Mutations at the interface between an antibody Fv and a halobacterial ferredoxin

The target is ferredoxin from Halobacteria: MYDVTFHLEDATETVEIAPDEYVLEAAERADLDLPHSCRSGMCTSCVGELLEGELDGSEGTALPADRAADGYVLLCCAVPLADCEIRVGERVQNELLGLDAR

The starting binder is an antibody Fv: VH: QVQLVQSGAEVKKPGASVKVSCKASGYTFTVYSINWVRQATGQGLEWMGGMNPRFGTAGYAQKFQGRVTMTTNTAISTAYMELSSLRSEDTAVYYCVRVRFRIIVGGVSILSDPWGQGTLVTVSS VL: QSVLTQPPSASGTPGQRVTISCSGSSSNFENGDLSWYQQLPGTAPKLLIYSANKRASGVPDRFSGSKSGTSASLAIGGLQSEDEADYYCAASDPSLALRTVFGGGTRLTVL

Predicted structure:
Amino acid sequence: MYDVTFHLEDATETVEIAPDEYVLEAAERADLDLPHSCRSGMCTSCVGELLEGELDGSEGTALPADRAADGYVLLCCAVPLADCEIRVGERVQNELLGLDAR
Amino acid sequence: QVQLVQSGAEVKKPGASVKVSCKASGYTFTVYSINWVRQATGQGLEWMGGMNPRFGTAGYAQKFQGRVTMTTNTAISTAYMELSSLRSEDTAVYYCVRVRFRIIVGGVSILSDPWGQGTLVTVSS
Amino acid sequence: QSVLTQPPSASGTPGQRVTISCSGSSSNFENGDLSWYQQLPGTAPKLLIYSANKRASGVPDRFSGSKSGTSASLAIGGLQSEDEADYYCAASDPSLALRTVFGGGTRLTVL
Repeated sequence: MYDVTFHLEDATETVEIAPDEYVLEAAERADLDLPHSCRSGMCTSCVGELLEGELDGSEGTALPADRAADGYVLLCCAVPLADCEIRVGERVQNELLGLDAR
Repeated sequence: QVQLVQSGAEVKKPGASVKVSCKASGYTFTVYSINWVRQATGQGLEWMGGMNPRFGTAGYAQKFQGRVTMTTNTAISTAYMELSSLRSEDTAVYYCVRVRFRIIVGGVSILSDPWGQGTLVTVSS
Repeated sequence: QSVLTQPPSASGTPGQRVTISCSGSSSNFENGDLSWYQQLPGTAPKLLIYSANKRASGVPDRFSGSKSGTSASLAIGGLQSEDEADYYCAASDPSLALRTVFGGGTRLTVL
């Protein structure tokens, strides 16, 4: 089990997540209302930003490898490999897509 | 123990198709991706494509686009690779391999383990 | 098209230290993604090193890896006859993380 800390805009929440448990599903189990849509790696709605730690993620068609190297991750497809700190929320997707400058 | 067991060797004629199976055990099949890699006799390793078993999505090397199909049956933890329009240069050992895609701050890495034992496909007239 | 370049062969005697090089473009090496595989004759490849310098489970500490810029090395200390194998470096393609670029391989002979 790993401690995964979610950084919401004005709060943090730590959830204990199994190494074969998807991060988005664990957040929902803990009553965190994180953005999502397809749940299959085909869109970026569930994107988070890894601030510390290590994740294993399937490569979805919506997230290029250079974006993953920048710390973006599709939480519907990722499992923890260590204790993690992850920034979450709709703003993260906006930053990935270049929309938050508006 | 984590293990990938592949189907047996095949002999095919040019123009035919081959479908290689890869049965996984010892881990949750849908959590990690499967790559297919081939190796002609005396040659190096060549990535053919990879797929996510949970979602059924696949990406193929451009060289094989249009000739290769990668699928899974999650109920039996099995991945498949089908290569059509076979040519003599497709004679090779075909491997499946589990892929763990690690994301760290400032980087990524790929761990390809374990490998299946390999399936020899011989294409001859 | 991304290419990882290895010498086609290397050799050493028992007890020596041998290094095998791997060079590529900055796009292959930028994100720390580099791995090494051992393929014994007639067998499937086996993961030796991941993240450039971390040993896979069960790999003896006489195997080590390093990376600098667009070059990487696998070092094998205390060379043994069972180390005779083909060795491949690999990195991800920057366009898709599942896409793996392999080096051409280095055949190590133990004399």

Binder residues carry the prefix H: (heavy chain) or L: (light chain), unprefixed residues belong to the target, and numbering is sequential along each chain. All structures and outcomes here are computed, not measured.

The site combines acidic residues (Asp20, Glu25, Glu54, Asp56, Glu59) with nonpolar patches around Tyr22, Leu50, Ala68 and Val73. CDR-H3 pairs its backbone with Leu55 and Gly57, CDR-H1 and CDR-H2 meet around Tyr22, and CDR-L3 reaches Glu59. Each mutant is built on and compared with the reference, the best design so far.

Mutant 1 is H:p.Tyr32Phe/H:p.Arg54Trp/H:p.Gly107Tyr. H:Tyr32 lies against Asp56, and H:Gly107 grazes Ala69. H:Arg54 rests on Tyr22, forms a salt bridge with Glu25 and hydrogen-bonds to the Cys76 backbone. The combination is predicted to impair binding severely. No reliable complex emerges, possibly in part because tryptophan cannot replace the charge pair with Glu25.

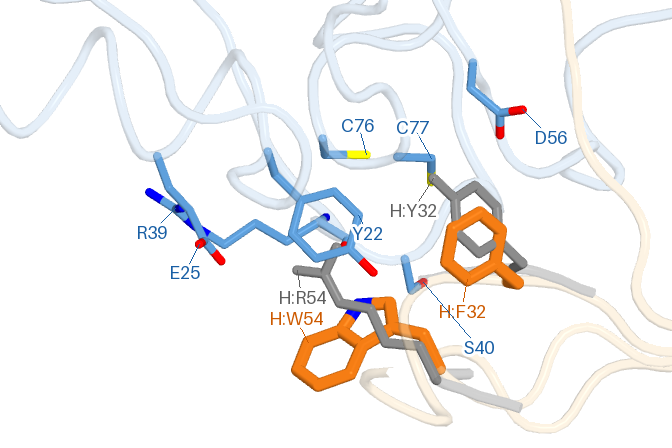
H:p.Arg54Trp and H:p.Tyr32Phe are overlaid on the reference pose, with old side chains gray, new ones orange and target residues, including Tyr22, Glu25 and Asp56, blue. In every panel, a dashed line is a polar contact in that particular model; the text counts only contacts that most of the models share.

Mutant 2 carries H:p.Val31Ile/H:p.Gly106Arg/H:p.Gly107Leu. H:Val31 contacts Asp20 and Val79, while both glycines skim Ala69. These mutations are predicted to diminish binding sharply. The binder cannot be placed with confidence; CDR-H3 may need the flexibility or small size of its glycines.

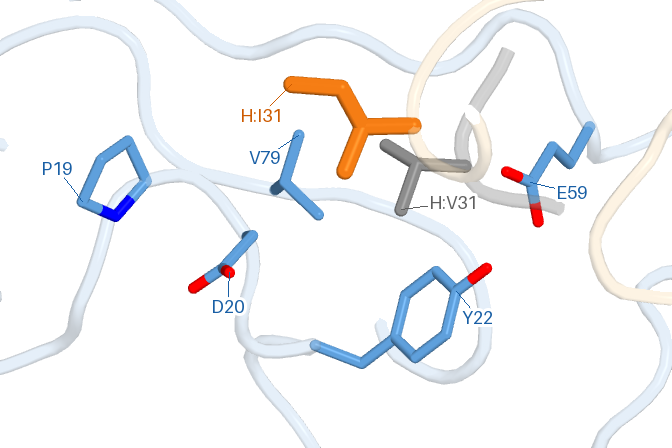
H:p.Val31Ile is shown with Asp20, Tyr22 and Val79.

In mutant 3, H:p.Phe55Ile/H:p.Val108Glu/L:p.Pro94Glu replaces a ring against Ser40 and Cys77, a valine against Ala68 and Ala69, and a proline just reaching Ala65. The set is predicted to impair binding greatly. Its geometry is uncertain, but two added carboxylates probably suit this acidic target poorly.

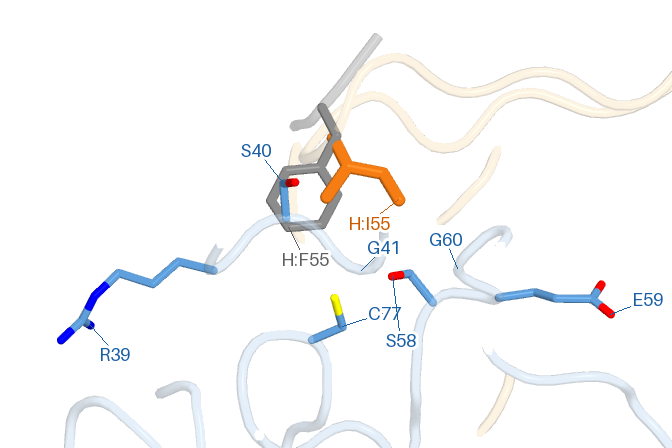
H:p.Phe55Ile is overlaid on the reference pose near Ser40 and Cys77.

Mutant 4 is H:p.Tyr32Arg/H:p.Ser33Asn/L:p.Pro94Tyr. H:Tyr32 contacts Asp56, whereas H:Ser33 and L:Pro94 only brush Ser58 and Ala65, respectively. The combination is predicted to boost binding greatly and becomes the reference. H:Arg32 keeps the Asp56 contact and adds a salt bridge, L:Tyr94 settles against Ala65, and H:Asn33 remains marginal. The new charge pair and packing plausibly outweigh lost CDR-H3 contacts with Ala68 and Ala69, although the contributions cannot be separated.

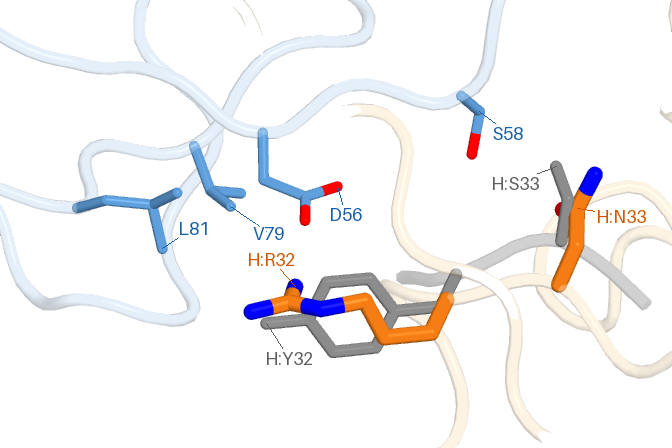
H:p.Tyr32Arg and H:p.Ser33Asn are shown with Asp56 and Ser58.

Mutant 5 carries H:p.Arg54Gly/H:p.Phe55Pro/H:p.Phe101Asn. H:Arg54 engages Tyr22, Glu25 and Cys76, and H:Phe55 covers Ser40 and Cys77. H:Phe101 lies against Gly57 and Glu59, pairing backbones with the former. The mutations are predicted to diminish binding severely. No dependable model results, perhaps because three large contact side chains go at once and proline constrains CDR-H2.

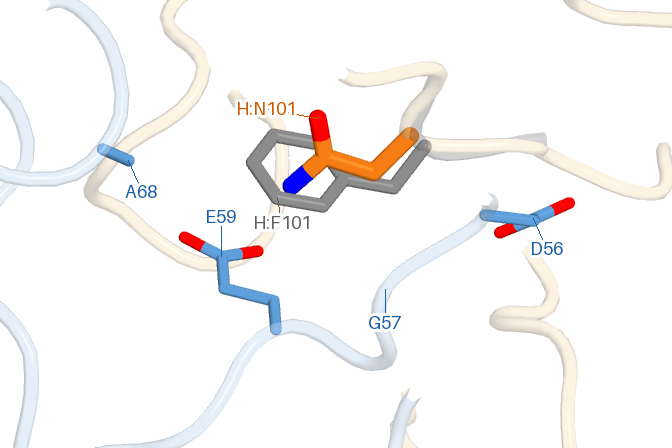
H:p.Phe101Asn appears beside Asp56, Gly57 and Glu59.

Mutant 6, H:p.Phe101Ile/H:p.Ile104Val/H:p.Gly106Phe, alters the ring on Gly57 and Glu59, an isoleucine on Glu54 and a glycine near Ala69. It is predicted to impair binding. H:Ile101 keeps the Gly57 backbone bond and also reaches Asp56 and Ser58, H:Val104 still meets Glu54, and H:Phe106 hardly contacts Ala69. These contacts do not explain the loss.

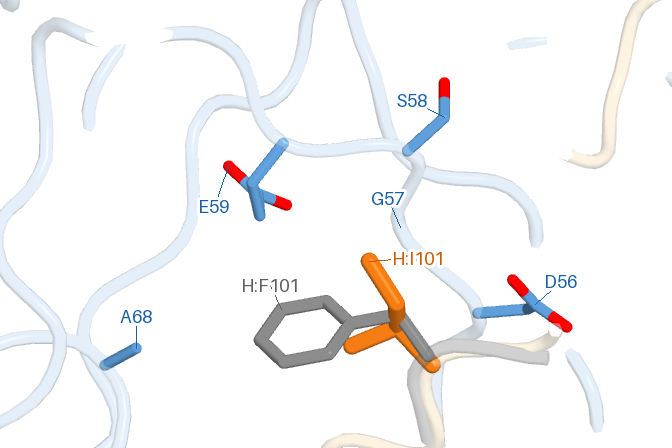
H:p.Phe101Ile is shown with Asp56, Gly57 and Ser58.

Mutant 7 is H:p.Arg54Trp/H:p.Ile103Arg/L:p.Tyr94Pro. H:Arg54 pairs with Glu25, L:Tyr94 covers Ala65, and H:Ile103 bonds to the Leu55 backbone while nestling against Leu55 and Val73. Together the mutations are predicted to impair binding heavily. No convincing complex forms, and placing a charge in the nonpolar surroundings of H:103 is one plausible cause.

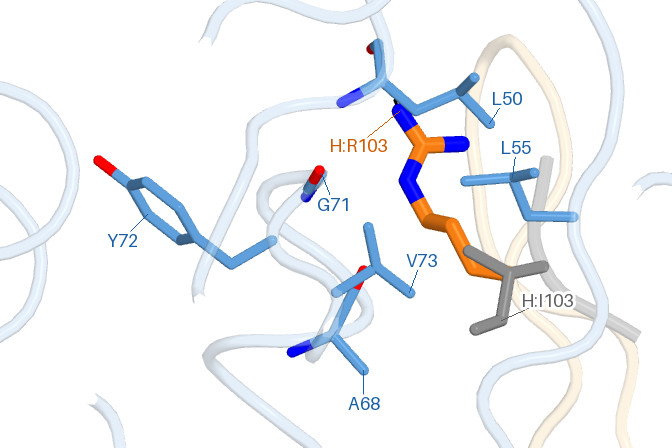
H:p.Ile103Arg appears among Leu50, Leu55 and Val73.

In mutant 8, H:p.Arg54Ile/H:p.Phe101Tyr/H:p.Ile103Tyr changes the partner of Glu25 and both residues that pair backbones with Gly57 and Leu55. This is predicted to diminish binding greatly. The placement is unresolved, but isoleucine cannot form a salt bridge, and tyrosine may be too bulky beside Val73.

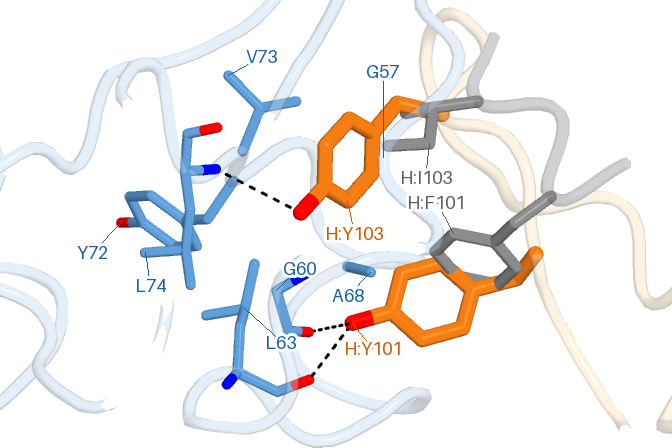
H:p.Ile103Tyr and H:p.Phe101Tyr are shown with Gly57, Ala68 and Val73.

Mutant 9 carries H:p.Arg32Lys/H:p.Arg54Lys/L:p.Tyr94Asp. The arginines pair with Asp56 and Glu25, and the tyrosine rests on Ala65. The set is predicted to impair binding. Both salt bridges survive, but H:Lys54 lacks the Cys76 hydrogen bond and L:Asp94 has no consistent contact. Charge pairing alone thus seems insufficient; arginine's additional hydrogen-bond donors, the tyrosine ring, or both may matter.

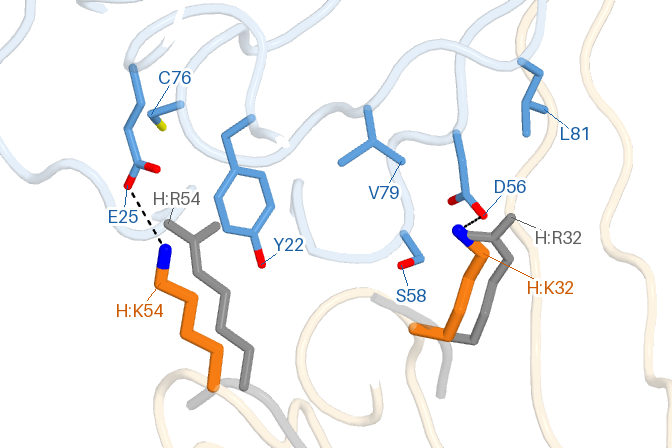
H:p.Arg54Lys and H:p.Arg32Lys appear with Tyr22, Glu25, Asp56 and Cys76.

Mutant 10, H:p.Arg32Leu/H:p.Arg54Pro/L:p.Tyr94Arg, changes the same partners of Asp56, Glu25 and Ala65. It is predicted to diminish binding sharply. No trustworthy arrangement is found, and removal of both salt bridges may explain why it fares worse than the lysine version.

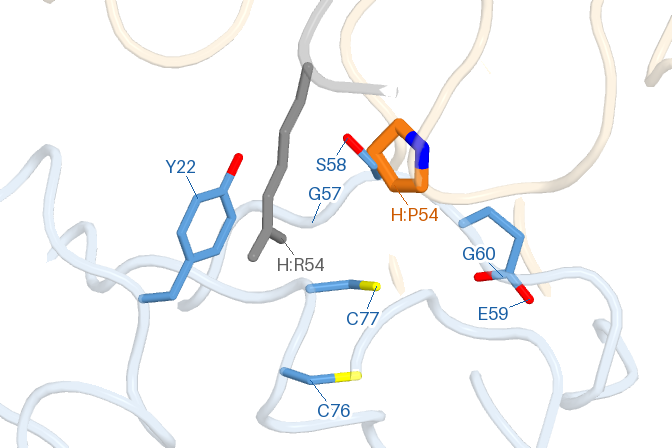
H:p.Arg54Pro is overlaid on the reference pose near Tyr22 and Cys76.

Mutant 11 is H:p.Asn52Arg/H:p.Arg100Asn/H:p.Val108Ile. In the reference, H:Asn52 grazes Ser58, H:Arg100 grazes Asp56 and H:Val108 contacts Ala68. The combination is predicted to improve binding and is carried forward as the reference. H:Arg52 hydrogen-bonds to the backbones of Ser40 and Glu59, H:Ile108 spans Ala65 and Ala68, and H:Asn100 stays peripheral. Nearby, H:Asn33 closes on Ser58 and H:Phe55 loses Cys77. Longer side chains at H:52 and H:108 probably help by reaching more of the surface, though neither is tested alone.

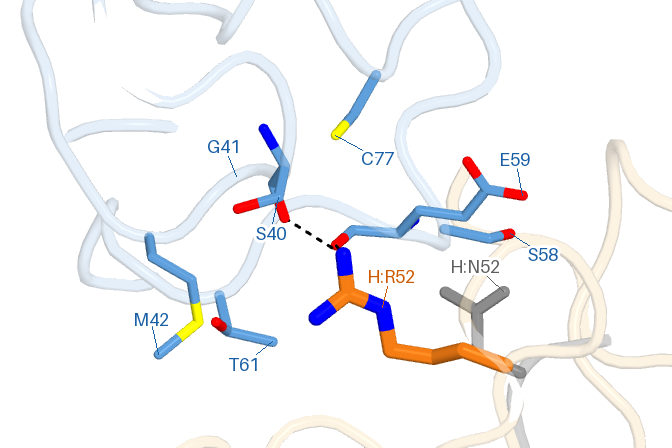
H:p.Asn52Arg is shown with Ser40, Ser58 and Glu59.

Mutant 12 carries H:p.Phe101Tyr/H:p.Ile104Ser/L:p.Leu96Gly. H:Phe101 now makes backbone hydrogen bonds with Asp56, Gly57 and Ser58, H:Ile104 lies on Glu54, and L:Leu96 has no stable partner. Predicted binding is essentially unchanged, so the reference stays. H:Tyr101 retains the Asp56 and Gly57 bonds, while H:Ser104 and L:Gly96 make only glancing contacts. The substitutions appear tolerated, although packing gained elsewhere could mask a cost.

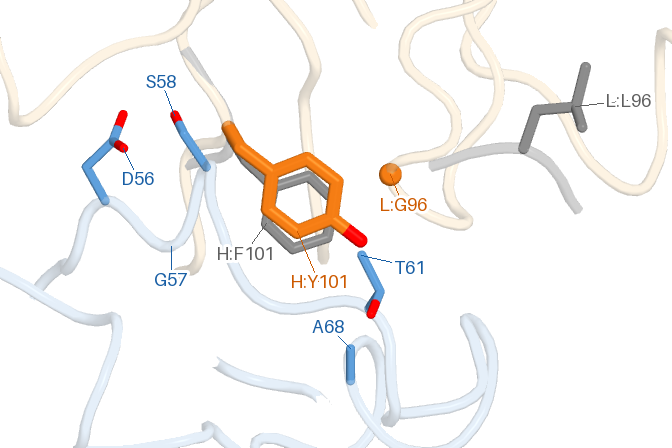
H:p.Phe101Tyr and L:p.Leu96Gly appear with Gly57, Ser58 and Thr61.

Mutant 13 is H:p.Arg32Lys/H:p.Arg54Tyr/H:p.Asn100Leu. H:Arg32 pairs with Asp56, H:Arg54 now bridges both Glu25 and Glu59, and H:Asn100 skims Asp56 and Ser58. The mutations are predicted to diminish binding. H:Lys32 keeps its salt bridge, and H:Leu100 gains packing against Asp56 and Leu81. H:Tyr54 contacts Tyr22 and hydrogen-bonds to Glu25 but forfeits both salt bridges and the Cys76 bond, which may outweigh that gain.

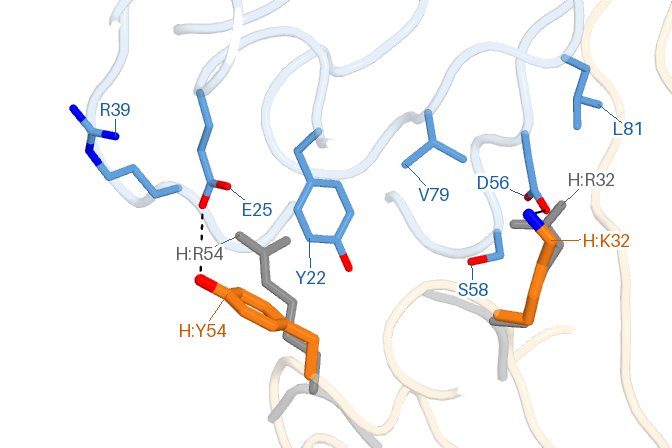
H:p.Arg54Tyr and H:p.Arg32Lys are shown with Tyr22, Glu25 and Asp56.

In mutant 14, H:p.Val31Lys/H:p.Phe101Ser/L:p.Tyr94Met replaces the valine against Asp20, Tyr22 and Val79, the ring over Gly57 and Ser58, and the tyrosine on Ala65. It is predicted to impair binding severely. H:Lys31 and L:Met94 preserve their packing, and the lysine adds a bond to the Asp20 backbone. H:Ser101 loses both packing and backbone pairing with Gly57, suggesting that a bulky side chain helps seat this stretch of CDR-H3.

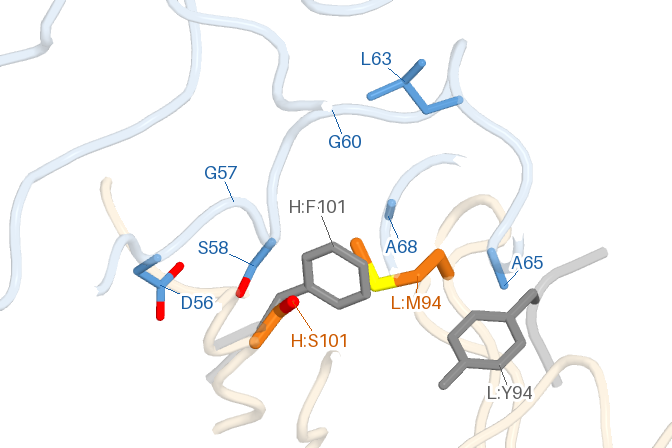
H:p.Phe101Ser and L:p.Tyr94Met appear with Gly57, Ser58 and Ala65.

Mutant 15 carries H:p.Phe55Glu/H:p.Gly106Gln/H:p.Gly107Thr. H:Phe55 rests on Ser40, and the glycines brush Ala69. The set is predicted to diminish binding greatly. No reliable complex is obtained; repulsion from Glu59 and a stiffer CDR-H3 are both possible causes.

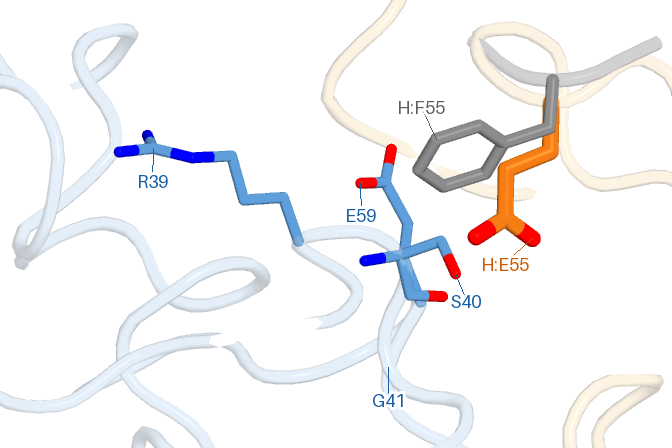
H:p.Phe55Glu is overlaid on the reference pose near Ser40 and Glu59.

The best design is mutant 11, which carries H:p.Tyr32Arg/H:p.Ser33Asn/H:p.Asn52Arg/H:p.Arg100Asn/H:p.Val108Ile/L:p.Pro94Tyr. These mutations are predicted to improve binding greatly over the start, and the modelled interface is moderately confident.

Its sequence is: VH: QVQLVQSGAEVKKPGASVKVSCKASGYTFTVRNINWVRQATGQGLEWMGGMRPRFGTAGYAQKFQGRVTMTTNTAISTAYMELSSLRSEDTAVYYCVRVNFRIIVGGISILSDPWGQGTLVTVSS VL: QSVLTQPPSASGTPGQRVTISCSGSSSNFENGDLSWYQQLPGTAPKLLIYSANKRASGVPDRFSGSKSGTSASLAIGGLQSEDEADYYCAASDYSLALRTVFGGGTRLTVL

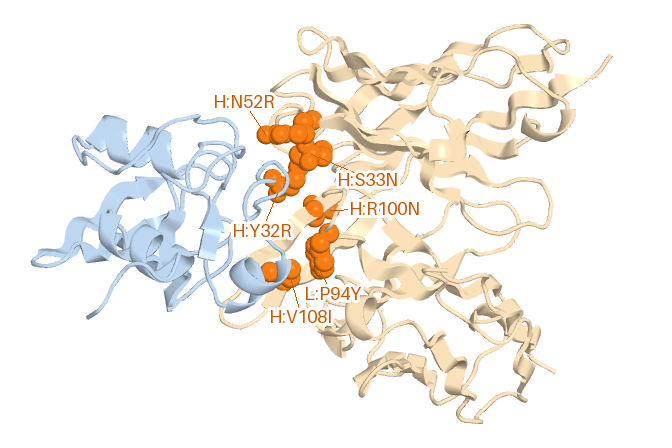
The final complex shows the target in pale blue, the binder in pale orange and side chains that differ from the start as orange spheres.

Because the mutations come in groups, preferences at single positions remain inferences. The predictions favor arginines facing the acidic surface and exposed backbone: H:32 at Asp56, H:52 at Ser40 and Glu59, and H:54 at Glu25, Glu59 and Cys76. They also favor CDR-H3 backbone pairing with Leu55 and Gly57, supported by an aromatic ring at H:101 and isoleucine at H:103. Phenylalanine at H:55 covers Ser40, while isoleucine at H:108 and tyrosine at L:94 suit the nonpolar patch of Ala65 and Ala68. The predictions argue against adding acidic side chains at the interface, replacing H:Arg54 even with lysine, putting a small polar residue at H:101, or enlarging H:Gly106 and H:Gly107.